# Side-chain substitutions in a minibinder against a bacterial DUF2513 protein

A phenylalanine sits among leucines and small polar residues on the helical surface of a bacterial DUF2513 domain-containing protein. The site around it, which also takes in an acidic stretch and the chain's N-terminus, was the target for a 71-residue helical minibinder.

Target sequence: MEKISIQQLMKLYLDTMDKCGVYLLNESDQVIAHHIFEEFDTGVISFLHINSLQALYDAGWITNEVVCKSSALRTLVMELQQGKEWNIYAVRHSPSWRKVLELADEIKKDNTWDTFI

Starting binder sequence: SLQERLRALRERVEDLIEAIREAGEEAAASEVDEYFYVFYENITPETMEQALGLGEERVEREEAAFRRRRQ

The predicted pose of the binder on its target:
Amino acid sequence: MEKISIQQLMKLYLDTMDKCGVYLLNESDQVIAHHIFEEFDTGVISFLHINSLQALYDAGWITNEVVCKSSALRTLVMELQQGKEWNIYAVRHSPSWRKVLELADEIKKDNTWDTFI
Amino acid sequence: SLQERLRALRERVEDLIEAIREAGEEAAASEVDEYFYVFYENITPETMEQALGLGEERVEREEAAFRRRRQ
């Protein structure tokens, strides 16, 4: 914790969550590739990790419900990273990706975005 | 080995941070340093291979971004 504040950790978490959502279905292939396969991919494994989520929860920045949903989102995405649906076409059309995009939106709605900005 | 890959990744990231700082971009160097600090802290035996692959891709993109800024 000496090298990173809770505020910086929250920024990393929020930046990660901003890169995933139903909004991507209305974006170009280039935006999807950048947001999902360049930013969200590394962010989800680290900043939605239970260690990161627990630190944010203990500091009072996120609720237990957000911890649980973020942890579930991480599990779904890590499964997709290891499968055959890690491509732009799947992001647009796969039922598994639709679950991911919708869960990300649910988390952001539940997180009461105005509280942290 | 996975341990060798992790050591190589750490060295590559430190080299990048040093290069960015030598270019006078202290804020950018700190952002990379903070990102990877959390990244390393969250590597577990169960996810190590997957995390290493993602980290290797990330440092490559950060290196490319640094090169673009210098052009």

All structures and binding effects here were computed, and only experiments could confirm them. Each design made one substitution in the parent sequence, meaning the best binder up to that point, and was compared with it.

## 1. R61L

R61L, in binder helix 3, lowered predicted affinity. The arginine had formed a salt bridge with target D41 and lain against target E38, hydrogen bonding to its backbone. The variant could not be placed reliably, plausibly because leucine offered this acidic patch neither a charge nor a side-chain donor.

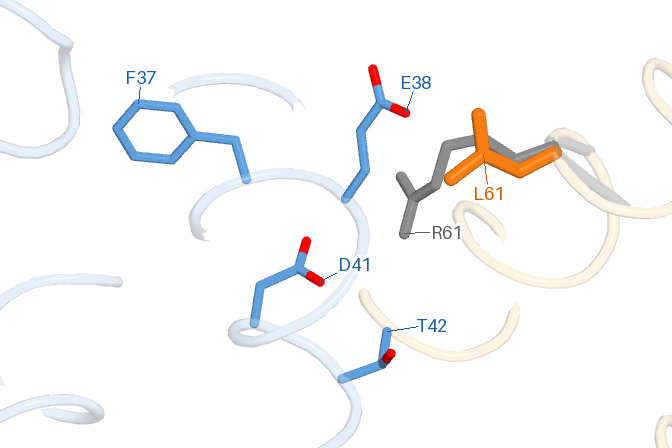
R61L overlaid on the parent pose near target E38 and D41, with the old side chain gray, the new one orange and target residues blue. Throughout, dashed lines are the polar contacts of just the one model drawn; some don't hold up in repeat predictions, and the text doesn't count them.

## 2. Y35L

Predicted affinity was lower with Y35L, in binder helix 2. Tyrosine had rested against target F47 while hydrogen bonding to target T42 and the backbone of G43. Leucine kept hydrophobic character but gave no dependable binding mode, suggesting that the ring, its hydroxyl or both mattered.

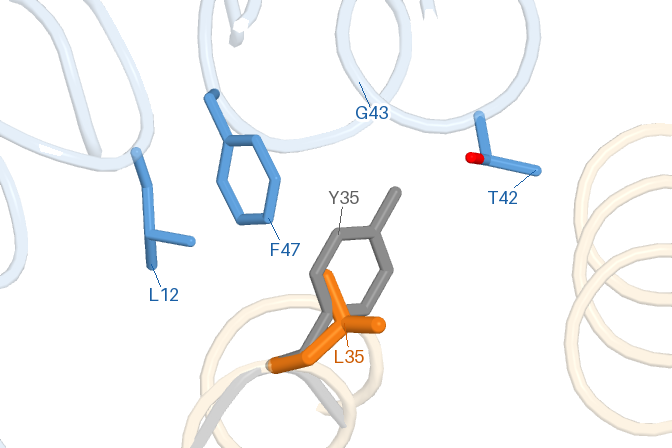
Y35L overlaid on the parent pose beside target T42, G43 and F47.

## 3. D33N

D33N, in helix 2, gave much higher predicted affinity and was carried forward. The aspartate had made no lasting contact, whereas asparagine lay against target E2 and hydrogen bonded to its backbone. The amide probably helped by supplying a donor and removing a negative charge beside a glutamate. Binder E34 and F36 also gained packing with target I4 and M1, respectively, while binder Y35 traded its earlier hydrogen bonds for one to the backbone of target T42.

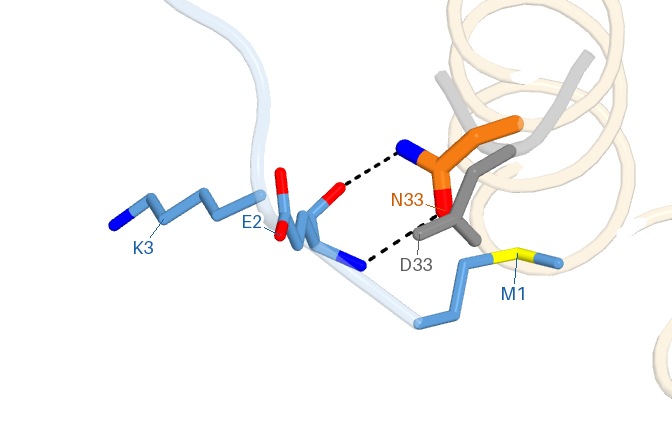
D33N beside target M1, E2 and K3.

## 4. Y35N

With Y35N, predicted affinity fell far below that of the new parent sequence. The tyrosine had covered target T42 and F47, and its replacement left the binding mode uncertain. Since both a hydrophobic and a polar substitute fared worse, this position probably needed tyrosine's combination of reach, aromatic surface and hydrogen bonding.

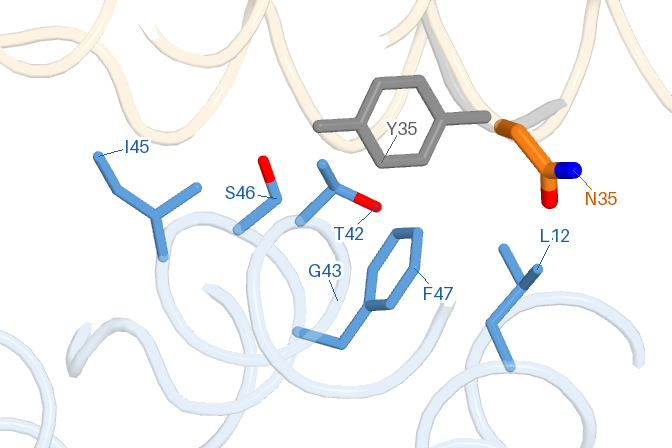
Y35N overlaid on the parent pose among target L12, T42 and F47.

## 5. Q50F

Q50F, in helix 3, made predicted affinity much lower. Glutamine had hydrogen bonded to target Q81 and the backbone of M78. Phenylalanine only packed, against target I45, Q81 and Q82, while binder A51 and R58 lost packing with target I45 and T42, respectively. The ring apparently could not make up for these losses.

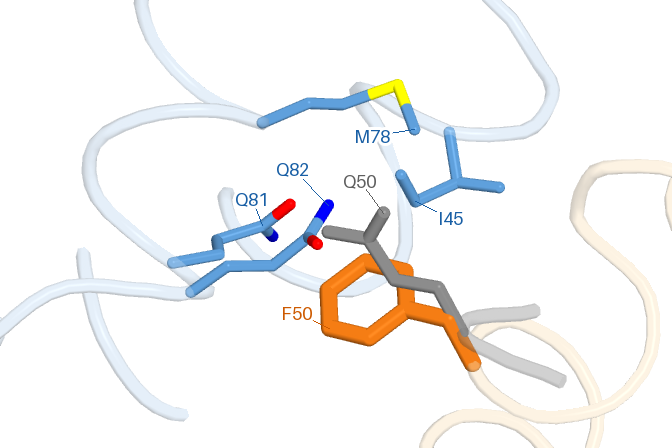
Q50F among target I45, M78, Q81 and Q82.

## 6. Y37R

Predicted affinity dropped sharply with Y37R, in helix 2. The tyrosine had lain along the target's N-terminus, from M1 through I4, and no trustworthy complex emerged with arginine. Losing a broad aromatic face was a likely cause, perhaps compounded by positive charge near target K3.

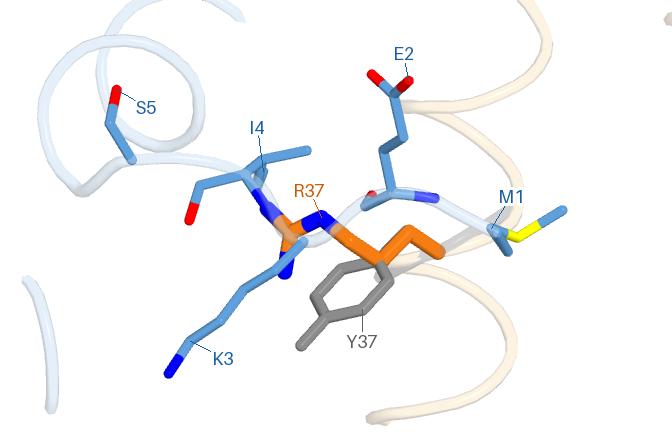
Y37R overlaid on the parent pose along target M1 through S5.

## 7. E14Y

E14Y, in helix 1, led to much lower predicted affinity. The glutamate had only grazed target M1, yet the variant had no reliable placement. So slight a contact did not explain the loss.

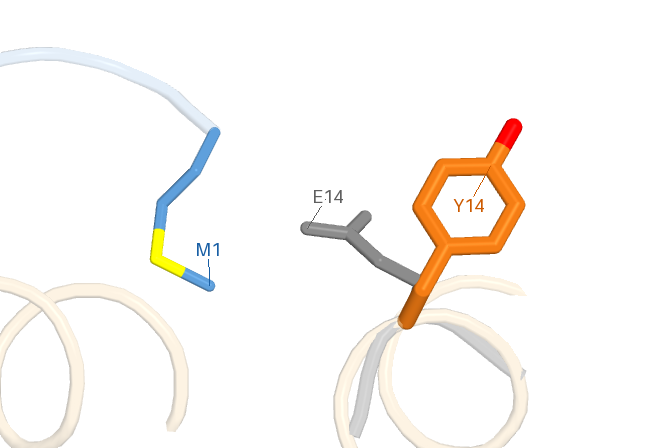
E14Y overlaid on the parent pose near target M1.

## 8. Q50R

Predicted affinity was much higher with Q50R, which joined D33N in the parent sequence. Arginine gave up glutamine's contacts with target M78 and Q82, formed a salt bridge with target D41, packed against target I45 and Q81, and hydrogen bonded to the latter's backbone. Unlike phenylalanine, it could both pack and complement the acidic patch, which probably explained the gain.

Contacts shifted elsewhere too. Among the changes, binder V38 and F39 reached target L12 and T42, respectively, and binder N42 lost its backbone hydrogen bond to target H49.

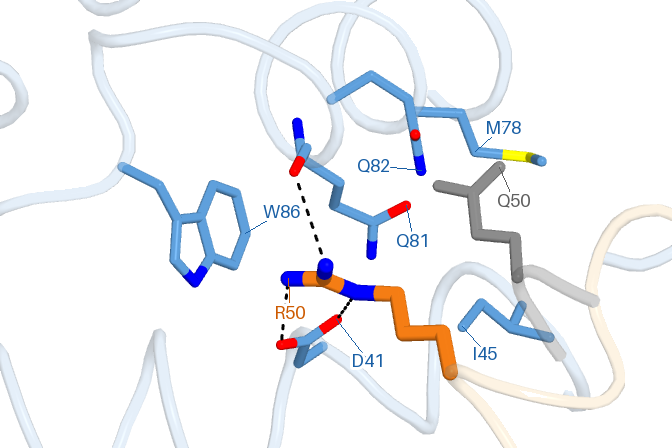
Q50R among target D41, I45, M78 and Q81.

## 9. N42Y

N42Y, in helix 2, lowered predicted affinity greatly. Asparagine had sat against target H49 and hydrogen bonded to target N51, S52 and the backbone of S46. The variant's position on the target was uncertain, and tyrosine was probably too bulky to reproduce that compact network.

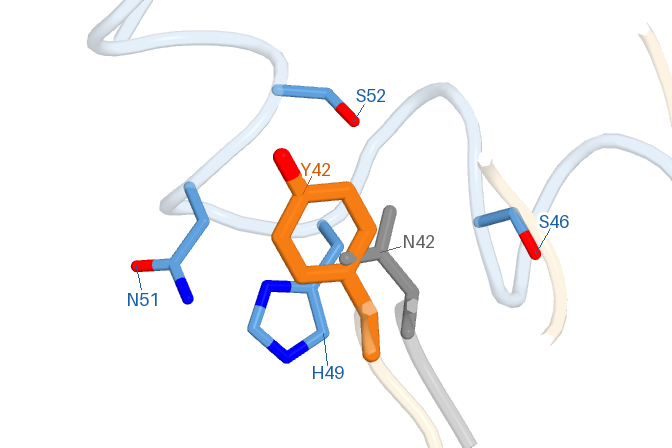
N42Y near target S46, H49, N51 and S52.

## 10. E34A

E34A, in helix 2, raised predicted affinity and was kept. Alanine preserved the packing against target I4 and Q8 but lost the hydrogen bond to Q8, which binder S30 now supplied. Binder N33 gained contact with target M1 and binder Y35 with target L12, although Y35 lost its hydrogen bond to target T42 and binder V38 left target I4. A small, helix-favoring residue may have let the helix settle more comfortably.

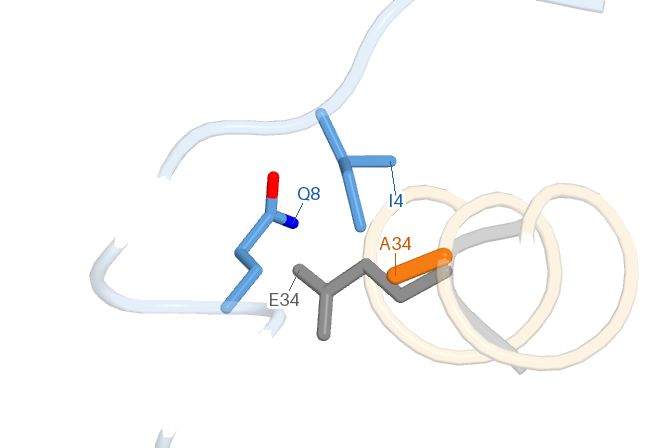
E34A beside target I4 and Q8.

## 11. N42H

Much lower predicted affinity followed N42H. Histidine kept the hydrogen bond to the backbone of target S46 but not those to target N51 and S52, and binder T47 and R50 both lost contact with target I45. Together with N42Y, this suggested that the site favored a small amide's geometry over even a polar ring.

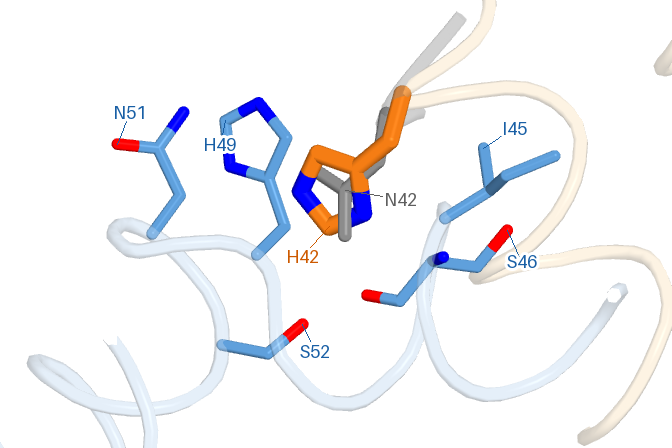
N42H among target S46, H49, N51 and S52.

## 12. I17K

I17K, in helix 1, left predicted affinity about the same and was not kept. Both side chains merely brushed target M1. Binder N33 and F36 lost their packing against that methionine, suggesting that those contacts contributed little.

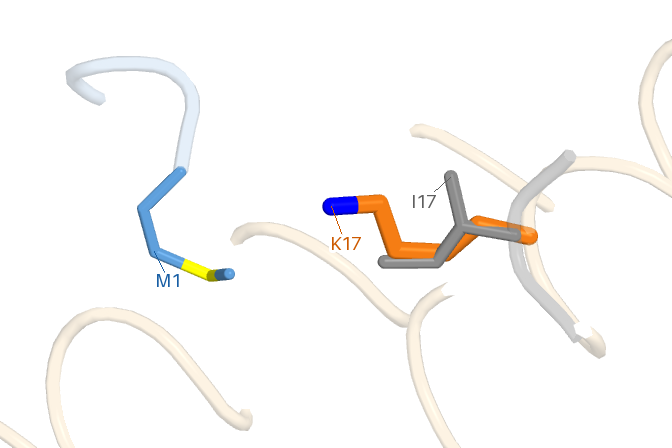
I17K near target M1.

## 13. E14W

Predicted affinity was essentially unchanged by E14W, so the parent sequence stood. Glutamate's marginal contact with target M1 gave way to no persistent contact. Because tryptophan was tolerated, bulk alone could not account for the earlier E14Y result.

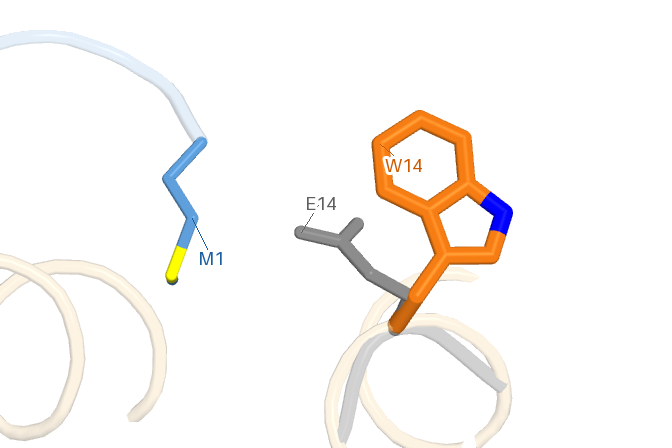
E14W near target M1.

## 14. Y37W

Y37W roughly matched the parent sequence in predicted affinity and was not adopted. Tryptophan covered target M1 through I4 as tyrosine had. Binder R10, V13 and E14 gained contacts with target M1, while binder F39 lost its contact with target T42. Set beside Y37R, this pointed to an aromatic face as the useful feature.

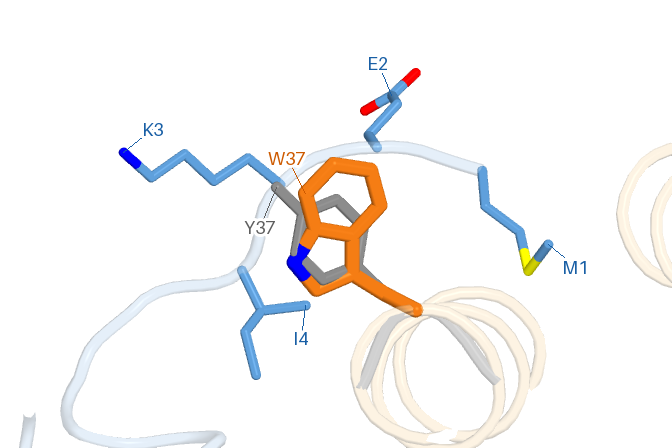
Y37W along target M1, E2, K3 and I4.

## 15. R50E

With R50E, predicted affinity was far lower. Glutamate still touched target I45 and hydrogen bonded to target Q82, but the salt bridge to target D41 and the contacts with target Q81 disappeared. Binder F39 and T47 also lost packing. Across the residues tried at position 50, positive charge seemed to suit the nearby aspartate best.

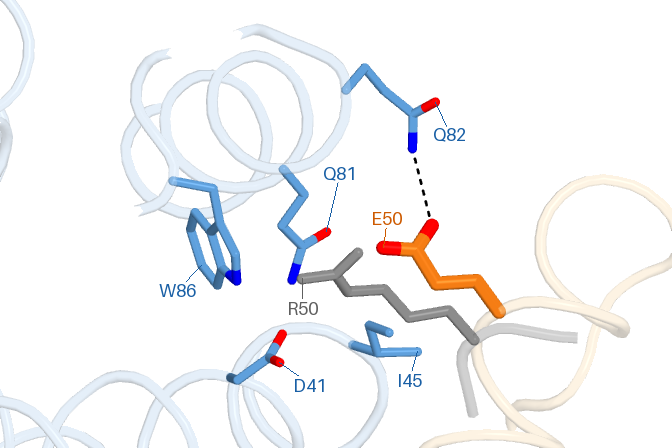
R50E among target D41, I45, Q81 and Q82.

## 16. F39M

F39M, in helix 2, made little difference to predicted affinity, and phenylalanine stayed. Methionine packed against target S46 instead of T42. Other contacts rearranged, including a restored hydrogen bond from binder Y35 to target T42, with no evident net benefit.

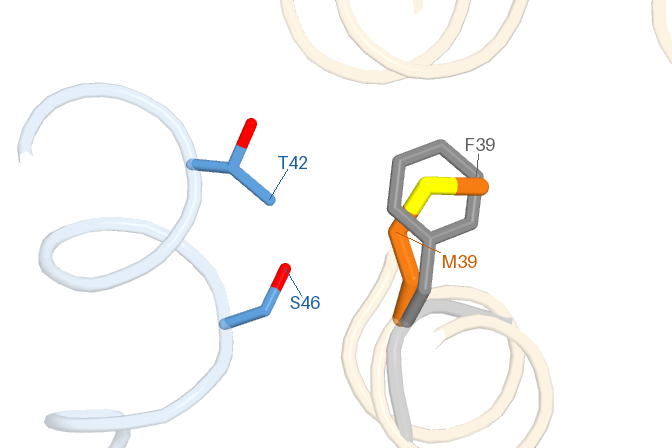
F39M beside target T42 and S46.

## 17. F39Y

Predicted affinity held steady with F39Y, which was also left out. Where phenylalanine had rested on target T42, tyrosine only skimmed target T42, S46 and F47. Binder R10, E14 and I17 gained contacts with target M1, which again brought no overall advantage.

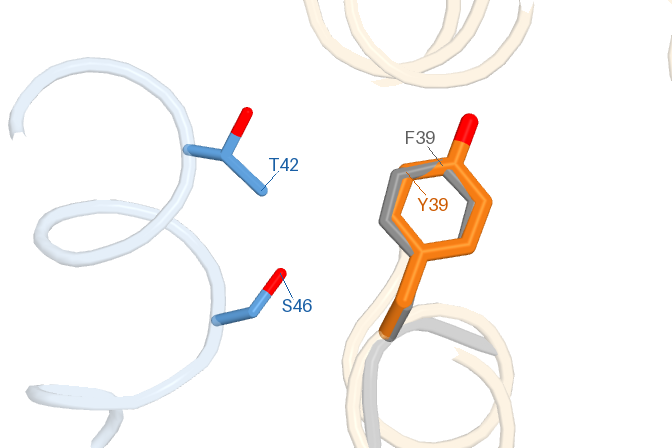
F39Y beside target T42 and S46.

## 18. F39L

F39L gave similar predicted affinity and did not replace the parent sequence. Leucine made only glancing contact with target T42, S46 and F47, while hydrogen bonds appeared from binder E14 to the backbone of target M1 and from binder Y35 to target T42. Phenylalanine's packing therefore looked dispensable, as it had with methionine and tyrosine.

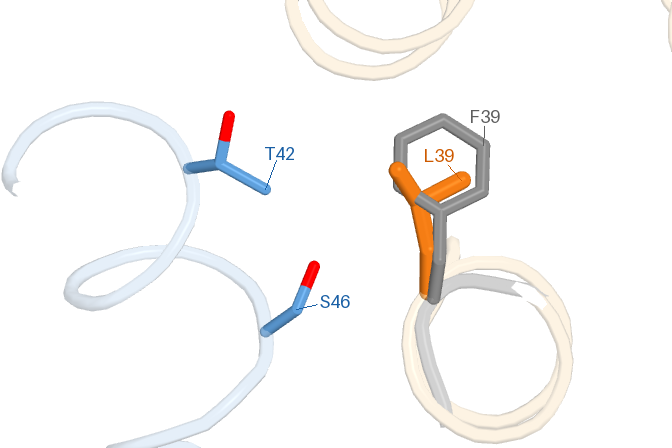
F39L beside target T42 and S46.

## What the predictions favor

The best design overall carried D33N/E34A/Q50R, with a confidently modelled interface and much higher predicted affinity than the start.

Final binder sequence: SLQERLRALRERVEDLIEAIREAGEEAAASEVNAYFYVFYENITPETMERALGLGEERVEREEAAFRRRRQ

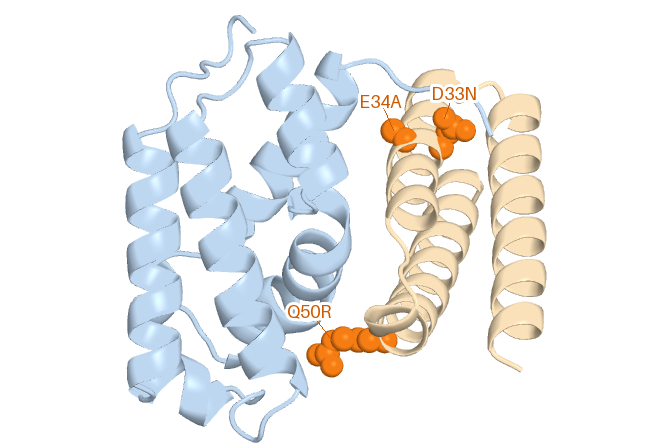
The final complex, with the target pale blue, the binder pale orange and the side chains of D33N/E34A/Q50R as orange spheres.

On binder helix 3, the predictions favor long, positive side chains facing the target's acidic stretch. Binder R50, R58 and R61 paired with target D41, E39 and E38, respectively, although R58 was never varied.

On helix 2, they favor tyrosine at 35 against target L12, T42 and F47, and tyrosine or tryptophan at 37 along the target's N-terminus. Asparagine suits both 33, beside target E2, and 42, where it links target S46, N51 and S52. Alanine is preferred to glutamate at 34. Binder position 39 accepted several hydrophobic or aromatic side chains, and extra contact with target M1 was no reliable route to higher predicted affinity.

The predictions argue against acidic residues at binder positions 33 and 50, hydrophobic replacements for R50 or R61, smaller side chains at 35, arginine at 37 and rings at 42. They also disfavor tyrosine at 14, for reasons the contacts did not reveal.